# Side-chain edits at a nanobody interface with kinase-associated lipoprotein B

The binder covered a surface of kinase-associated lipoprotein B, from Bacillales, built mainly of β-strands, where aliphatic side chains lay among charged and polar ones.

Target sequence: MNHAGFTAGSLVRASYKTGEYIGEVVEQSSPAKAAVKILAVVKHPKQGNLHHPDNPDVAFFHQRRALSYQEIALMPIETIRPYQGSVPDYHQSLQQALEADMEEMRRTIRFAEKCLAELEQLKKEY

Starting nanobody (VHH, 114 residues): QVQLQESGGGLVQAGGSLRLSCAASGSISNIKFMGWYRQAPGKQREFVAISYGSRANYAGSVKGRFTISRDNAKNTVYLQMNSLEPEDTAVYYCNVLEEDDKYWGQGTQVTVSA

The two are predicted to dock like this:
Amino acid sequence: MNHAGFTAGSLVRASYKTGEYIGEVVEQSSPAKAAVKILAVVKHPKQGNLHHPDNPDVAFFHQRRALSYQEIALMPIETIRPYQGSVPDYHQSLQQALEADMEEMRRTIRFAEKCLAELEQLKKEY
Amino acid sequence: QVQLQESGGGLVQAGGSLRLSCAASGSISNIKFMGWYRQAPGKQREFVAISYGSRANYAGSVKGRFTISRDNAKNTVYLQMNSLEPEDTAVYYCNVLEEDDKYWGQGTQVTVSA
Repeated sequence: MNHAGFTAGSLVRASYKTGEYIGEVVEQSSPAKAAVKILAVVKHPKQGNLHHPDNPDVAFFHQRRALSYQEIALMPIETIRPYQGSVPDYHQSLQQALEADMEEMRRTIRFAEKCLAELEQLKKEY
Repeated sequence: QVQLQESGGGLVQAGGSLRLSCAASGSISNIKFMGWYRQAPGKQREFVAISYGSRANYAGSVKGRFTISRDNAKNTVYLQMNSLEPEDTAVYYCNVLEEDDKYWGQGTQVTVSA
């Protein structure tokens, strides 16, 4: 793994829990973590119980917000990569990431409905 | 587990000053990152300032007017706010970063009248 992106002020792509962001390195806080200031959202965090992913019947189904603009978080160093490119507007990037996550969920629902329909037909034939 | 208690908010006229305090207590182990965020009505929470070691980082909108400092013996972070403007009106939240967790205070209201 390459640590080239840990210099203060460097633009990076990094992950925090299940979300992914473009940010600016503030400081390496430990051998395992660096503090990163958020500039844009690449991938919205997943919802629900991270210990029981894809299980709707958990006792606490958690809502997770994306990190806010300029929020500082400790990112695992293994997720940090140099970022080359323009930094999108934070608000636009957040909306795009949220909508992308929503569309993927809608596609998953449609897929599951089609699978169930095929199984219901097979049930009639067995 | 860290508990955060803010104090020092209030009503002040534009151009005035306030000093916010935030004391951390509970299961404390050498807190490096302590900071301040704020949230105005109808807006998302935004970064204000963070202290780490002997360094600080500030949002552009407060740089030169706000100063973050800390007393490590008391696990307390301060925000000195000078030259306050109506746009600084918000609930101010204390924040602490631990290895895998973020801790937030309950917030303190700052209101800057014209």

Numbering is sequential along each chain and follows no antibody scheme. All structures and binding outcomes were computed, and none was measured.

At the start, binder F33, F47, I50, Y52 and L97 covered a hydrophobic patch formed by target V26, A35, I72 and L74, while salt bridges reached target E27, K33 and E71. Each step edited the best design so far, called the reference.

## 1. S29G and E99L

The binder was altered by S29G and E99L, and its predicted grip loosened sharply. Binder S29 in CDR1 had made no steady contact, while E99 in CDR3 had formed a backbone hydrogen bond to target K33. The variant could not be placed reliably, so contacts did not explain the loss.

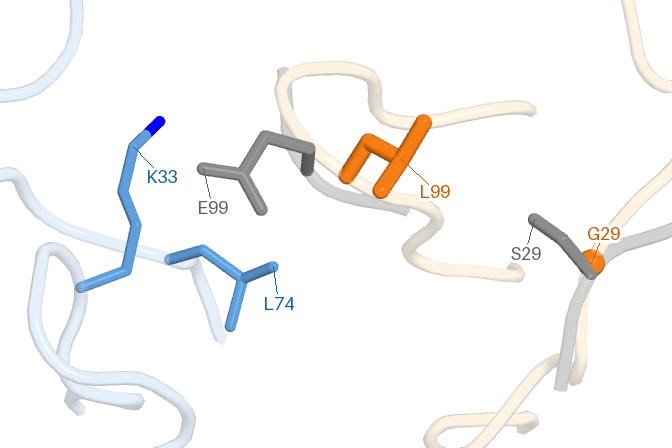
E99L and S29G with target K33 and L74, showing old side chains in gray, new ones in orange and target residues in blue. These views use one predicted model apiece and draw its polar contacts as dashes; the text follows the consensus of the predictions, so the two can differ.

## 2. E99L and K102Q

The modeled complex suggested that E99L with K102Q greatly weakened binding. In CDR3, K102 had rested against target Y16 and A73 and paired with E71. Glutamine cannot form that salt bridge, but with no dependable pose, and E99L shared with step 1, the cause stayed unresolved.

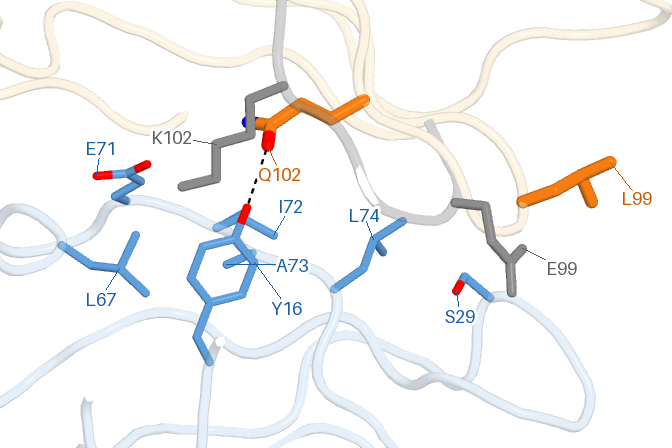
K102Q and E99L with target Y16, S29, E71 and A73.

## 3. F33N and K102M

F33N with K102M seemed to diminish predicted affinity severely. The CDR1 ring of F33 had lain against target S29, A35 and L74. Small, polar asparagine probably covered that surface poorly, although no trustworthy pose emerged and the charge of binder K102 was removed too.

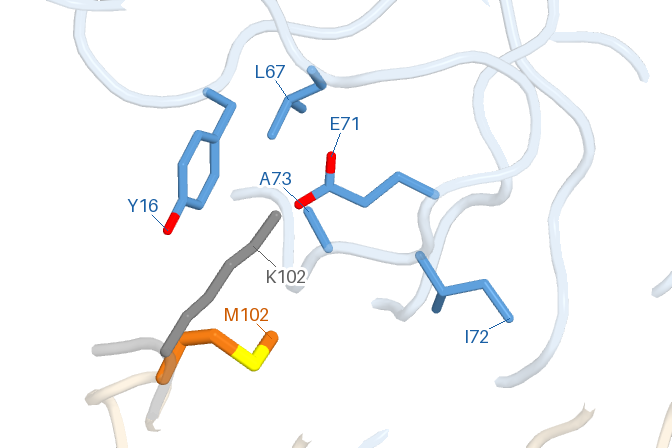
K102M, with the variant laid onto the earlier pose, beside target Y16, E71 and A73.

## 4. Y52S and L97W

Per the model, binding after Y52S and L97W fell far below the reference. Y52 in CDR2 had contacted target V26 and E27, and L97 in CDR3 had met target I72 and L74. Serine may have left a gap, or tryptophan crowded the patch, but the variant's placement was uncertain.

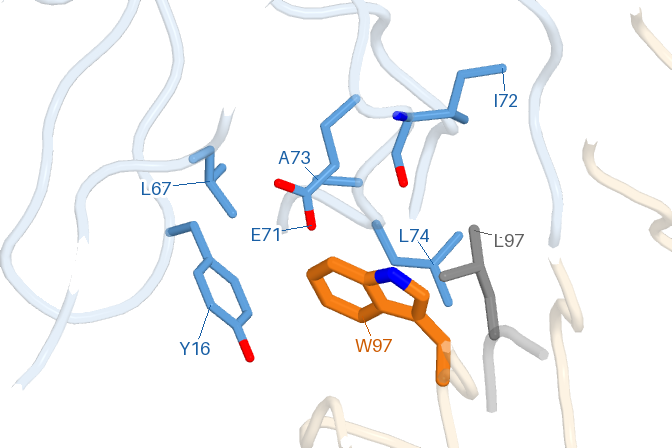
L97W with target Y16, I72, A73 and L74.

## 5. L97Y and D100I

For L97Y with D100I, the computed binding verdict was strongly unfavorable. Tyrosine introduced a bulky ring where leucine had met target I72 and L74, and isoleucine removed the charge that had paired with target K33. Either could explain why no reliable pose was found.

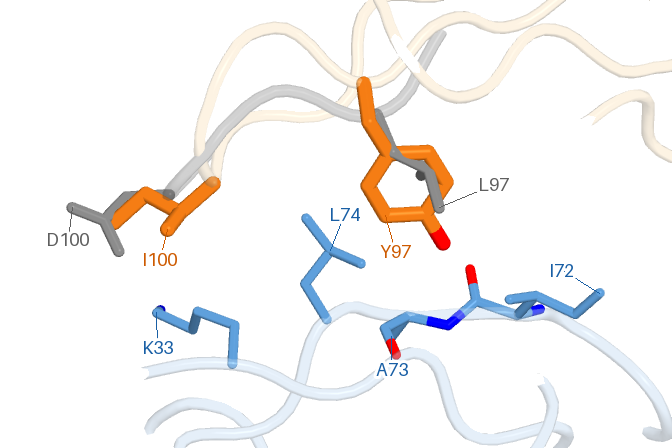
L97Y and D100I, laid onto the earlier pose, with target K33, I72 and L74.

## 6. N57D and A59Q

The binder received N57D and A59Q in CDR2, and its predicted grip stayed about the same. N57 had hydrogen-bonded to target K37, whereas D57 only grazed target V26 and K37. Binder position 59 brushed target Q70 with either side chain. Neither edit was kept.

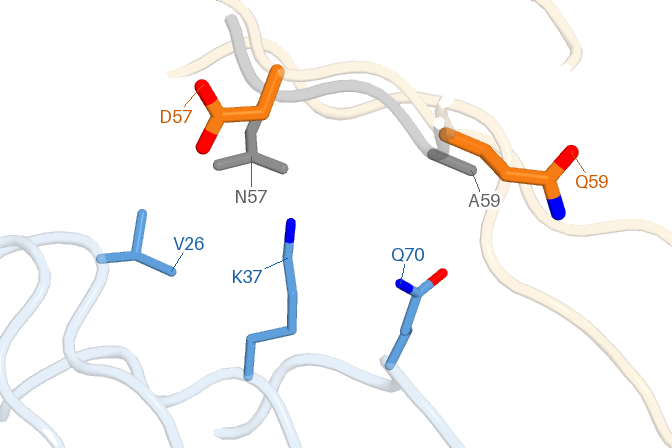
N57D and A59Q with target V26, K37 and Q70.

## 7. Y52W and N57D

The modeled complex suggested that Y52W with N57D left binding essentially unchanged. W52 preserved the packing against target V26 and E27 and added a hydrogen bond to E27, while D57 turned the hydrogen bond with target K37 into a salt bridge. The cost of stripping water from these groups may have offset the new bonds, and the reference stood.

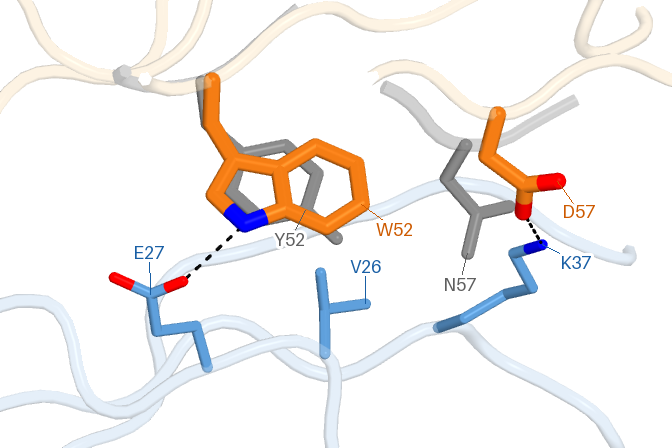
Y52W and N57D with target V26, E27 and K37.

## 8. F33N and D100E

F33N with D100E appeared to reduce modeled affinity drastically. Glutamate retained the charge with which D100 had engaged target K33, yet the binder had no credible placement. As in step 3, loss of the F33 ring was a plausible but unisolated cause.

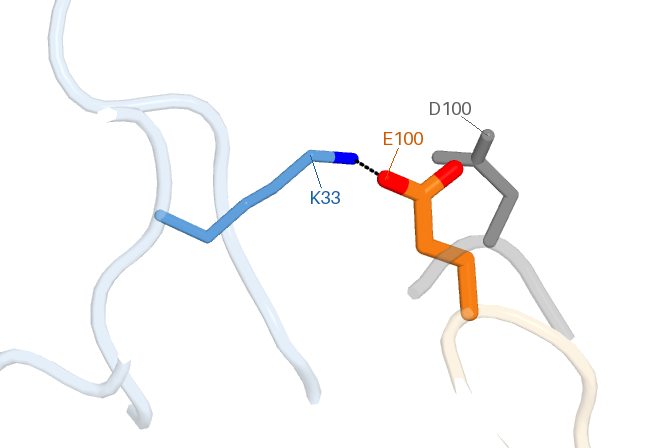
D100E with target K33.

## 9. S54G

Per the model, binding after S54G moved neither up nor down appreciably. Neither serine nor glycine at this CDR2 position made a lasting target contact, which probably explained the indifference. The edit was not retained.

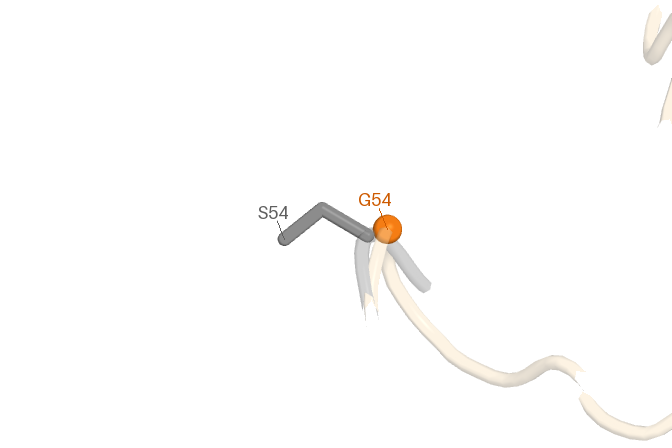
S54G, with no target residue close enough to be drawn.

## 10. K32H and L97I

For K32H with L97I, the predicted binding verdict was heavily unfavorable. In CDR1, the K32 salt bridge to target E27 became a hydrogen bond, while I97 still met target I72 and L74. Binder F33 gained contact with E27, but R55 lost its salt bridge to that residue, E99 its bond to target K33, and K102 its packing against target Y16. Modest substitutions thus appeared to disturb several loops, and the starting design remained the reference.

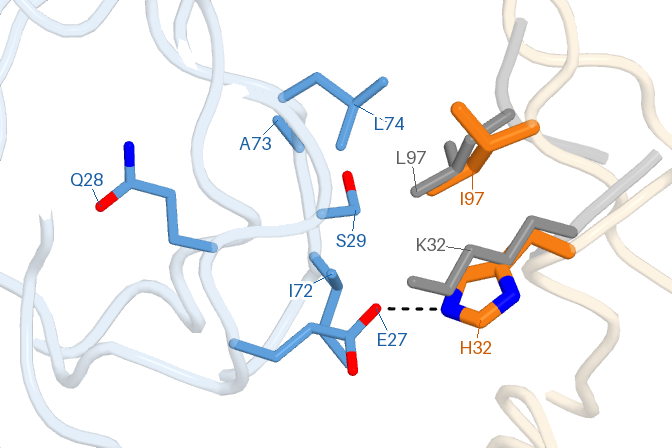
L97I and K32H with target E27, I72 and L74.

## 11. R55E and K102M

The binder was altered by R55E and K102M, and its predicted grip tightened. Both original salt bridges disappeared, from R55 in CDR2 to target E27 and from K102 to target E71. E55 made no steady contact, and M102 only skimmed target Y16.

The pose shifted. Binder F33 left target S29 and L74 to lie against V26, E27, A35 and I72, and binder K32 added packing against E27. Framework Y37 lost its hydrogen bond to the backbone of target I72. The new seating may have outweighed the lost bonds, although neither edit could be credited alone. Both entered the reference.

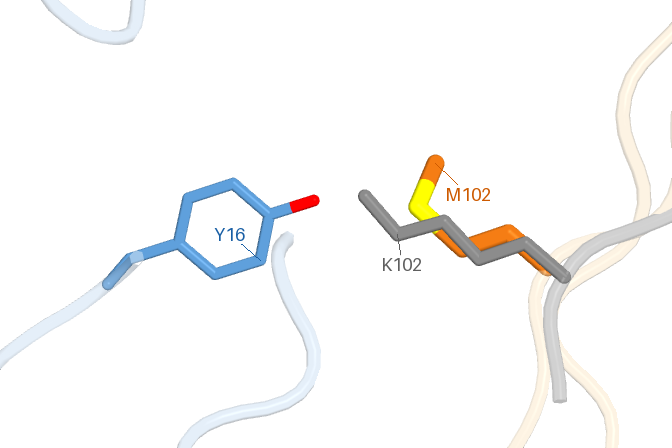
K102M with target Y16, the old binder laid onto the new pose.

## 12. F33P and D101S

The modeled complex suggested that F33P with D101S loosened binding. Proline reached only target L74, giving up the ring's broad coverage, and CDR3 position 101 lost its light touch on the same residue. Binder K32 also lost its salt bridge to target E27, and binder E55 approached the like-charged target E24. Each may have contributed, and the edits were dropped.

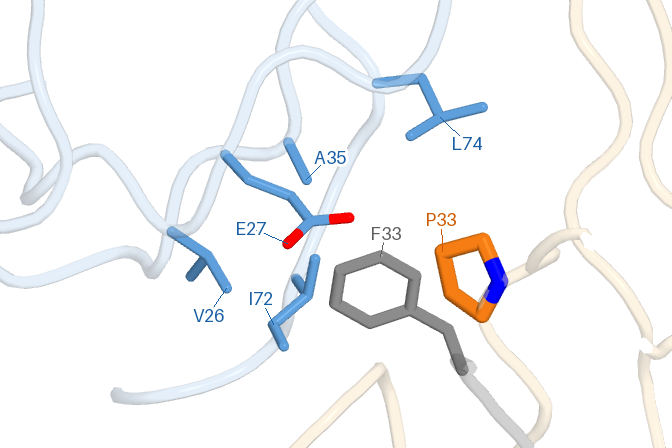
F33P with target V26, E27, A35, I72 and L74.

## 13. F33W and N57I

F33W with N57I seemed to cut predicted affinity steeply. Tryptophan may have been too large for the site at target V26, E27, A35 and I72. Isoleucine's side chain also could not reproduce the hydrogen bond that N57 now made to the backbone of target Q70. No reliable pose was available to test either explanation.

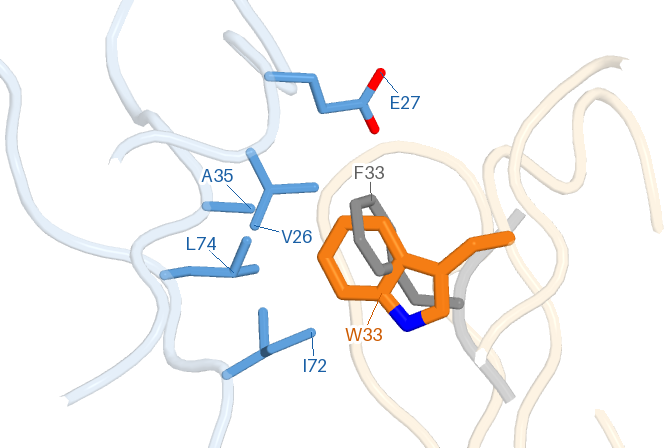
F33W with target V26, E27, A35 and I72.

## 14. M102E

Per the model, binding after M102E moved upward. Where methionine had scarcely reached target Y16, glutamate formed a hydrogen bond with it. A carboxylate is a good acceptor for a tyrosine hydroxyl, so this bond probably explained the gain. The edit joined the reference.

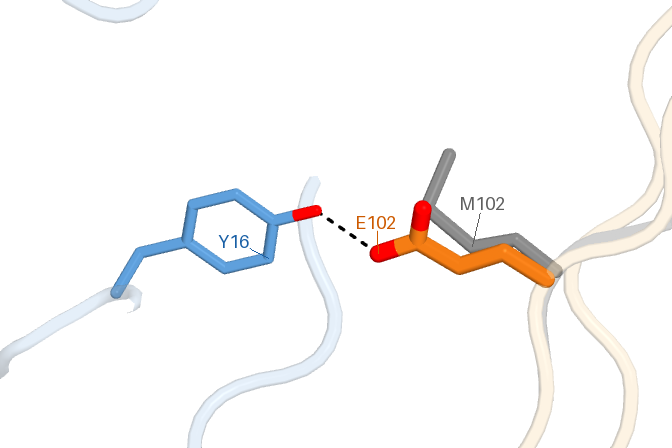
M102E with target Y16.

## 15. N57D

For N57D alone, the computed binding verdict was unfavorable. Aspartate formed a salt bridge with target K37 but gave up the packing and backbone hydrogen bond at target Q70. Framework contacts rearranged as well, with Y37 switching its hydrogen bond from target E71 to the I72 backbone. N57D had been tolerated alongside other edits in steps 6 and 7, which suggested that asparagine mattered more once it engaged Q70. N57 was retained.

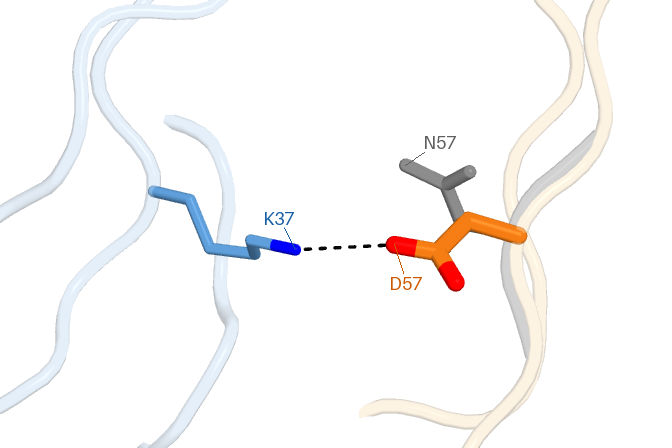
N57D with target K37, the old binder laid onto the new pose.

## 16. F33L and N57S

The binder received F33L and N57S, and its predicted grip weakened greatly. Leucine offered less surface to the patch around target A35, and serine may have been too short to reach the backbone of target Q70. Both remained conjectures because the variant had no dependable placement.

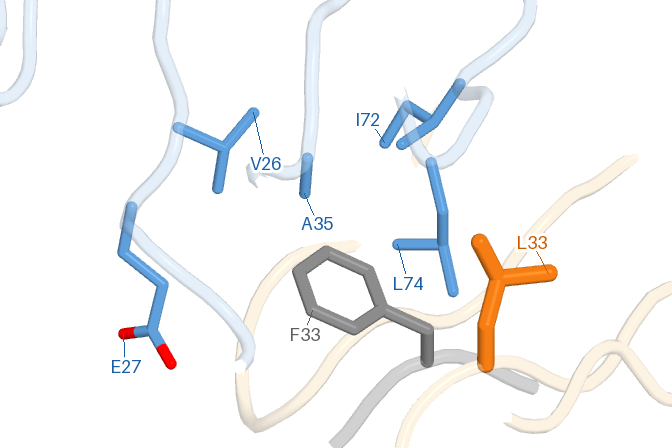
F33L with target V26, E27, A35 and I72.

## 17. Y52I and E99V

The modeled complex suggested that Y52I with E99V made binding much looser. Y52 had rested on target V26 and I72, which isoleucine only grazed, while V99 kept the backbone hydrogen bond that E99 now made to target S29. Framework Q44 also lost its packing against target Q63 and R65. Reduced aromatic coverage was a likely contributor, though it was not isolated.

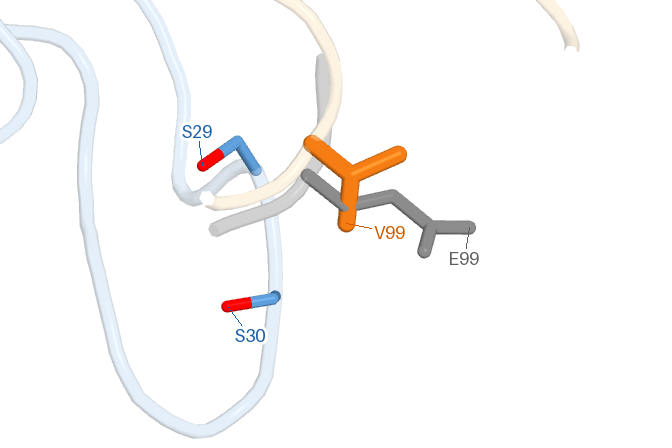
E99V with target S29 and S30.

## 18. E98H and E99M

E98H with E99M seemed to enhance predicted affinity. CDR3 position 98 remained in marginal contact with target L74. M99 preserved the backbone bond to target S29 and added packing against S30, while binder D100 gained packing against target K33. A closer-fitting loop or the removal of two negative charges may have helped. Both edits were kept.

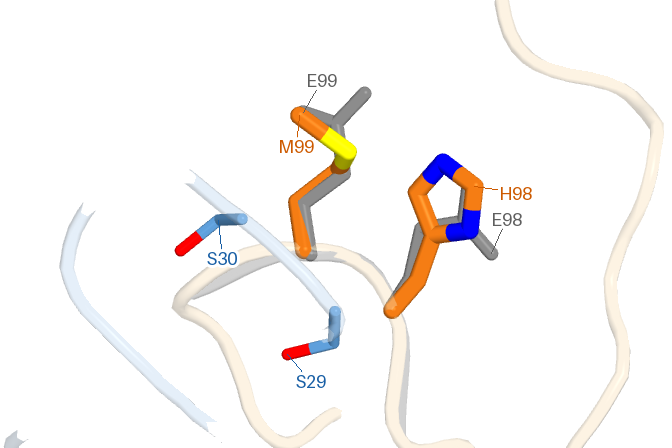
E99M and E98H with target S29 and S30.

## The resulting design and what the target favored

The best design came from step 18 and carried R55E, E98H, E99M and K102E, the last by way of methionine. Its interface was modeled with confidence, and its predicted binding was far better than that of the start.

Final sequence: QVQLQESGGGLVQAGGSLRLSCAASGSISNIKFMGWYRQAPGKQREFVAISYGSEANYAGSVKGRFTISRDNAKNTVYLQMNSLEPEDTAVYYCNVLHMDDEYWGQGTQVTVSA

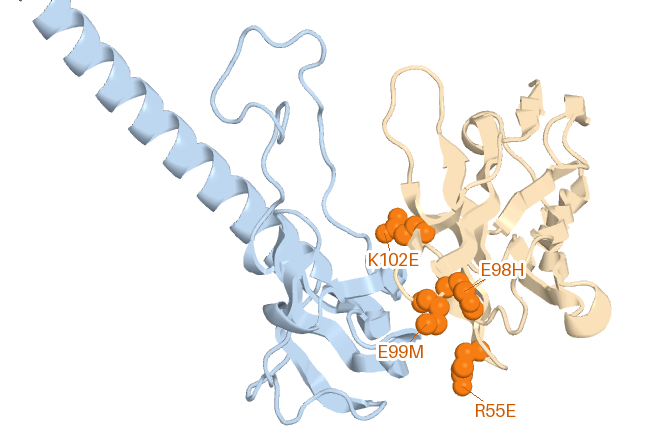
The whole final complex, with the target in pale blue, the binder in pale orange and side chains that differ from the start as orange spheres.

The predictions favored a closely fitted hydrophobic center over target V26, A35, I72 and L74, supplied by binder F33, I50, L97 and an aromatic residue at 52. Framework Y37, Q44 and F47 extended the interface across target Q63, R65, S68, Q70 and E71.

Around that center, they favored binder lysine at 32 for target E27, asparagine at 57 for the backbone of target Q70, aspartate at 100 for target S30 and K33, and glutamate at 102 for target Y16. Only that glutamate produced a gain as a single edit. At binder position 99, flexible methionine was favored together with H98, whereas variants carrying leucine or valine fared poorly.

The predictions argued against replacing binder F33 or L97 or removing the ring at 52, although all that evidence came from paired edits. They also gave little reason to pursue salt bridges for their own sake, since a new one to target K37 brought no benefit and the design improved in a step that removed two.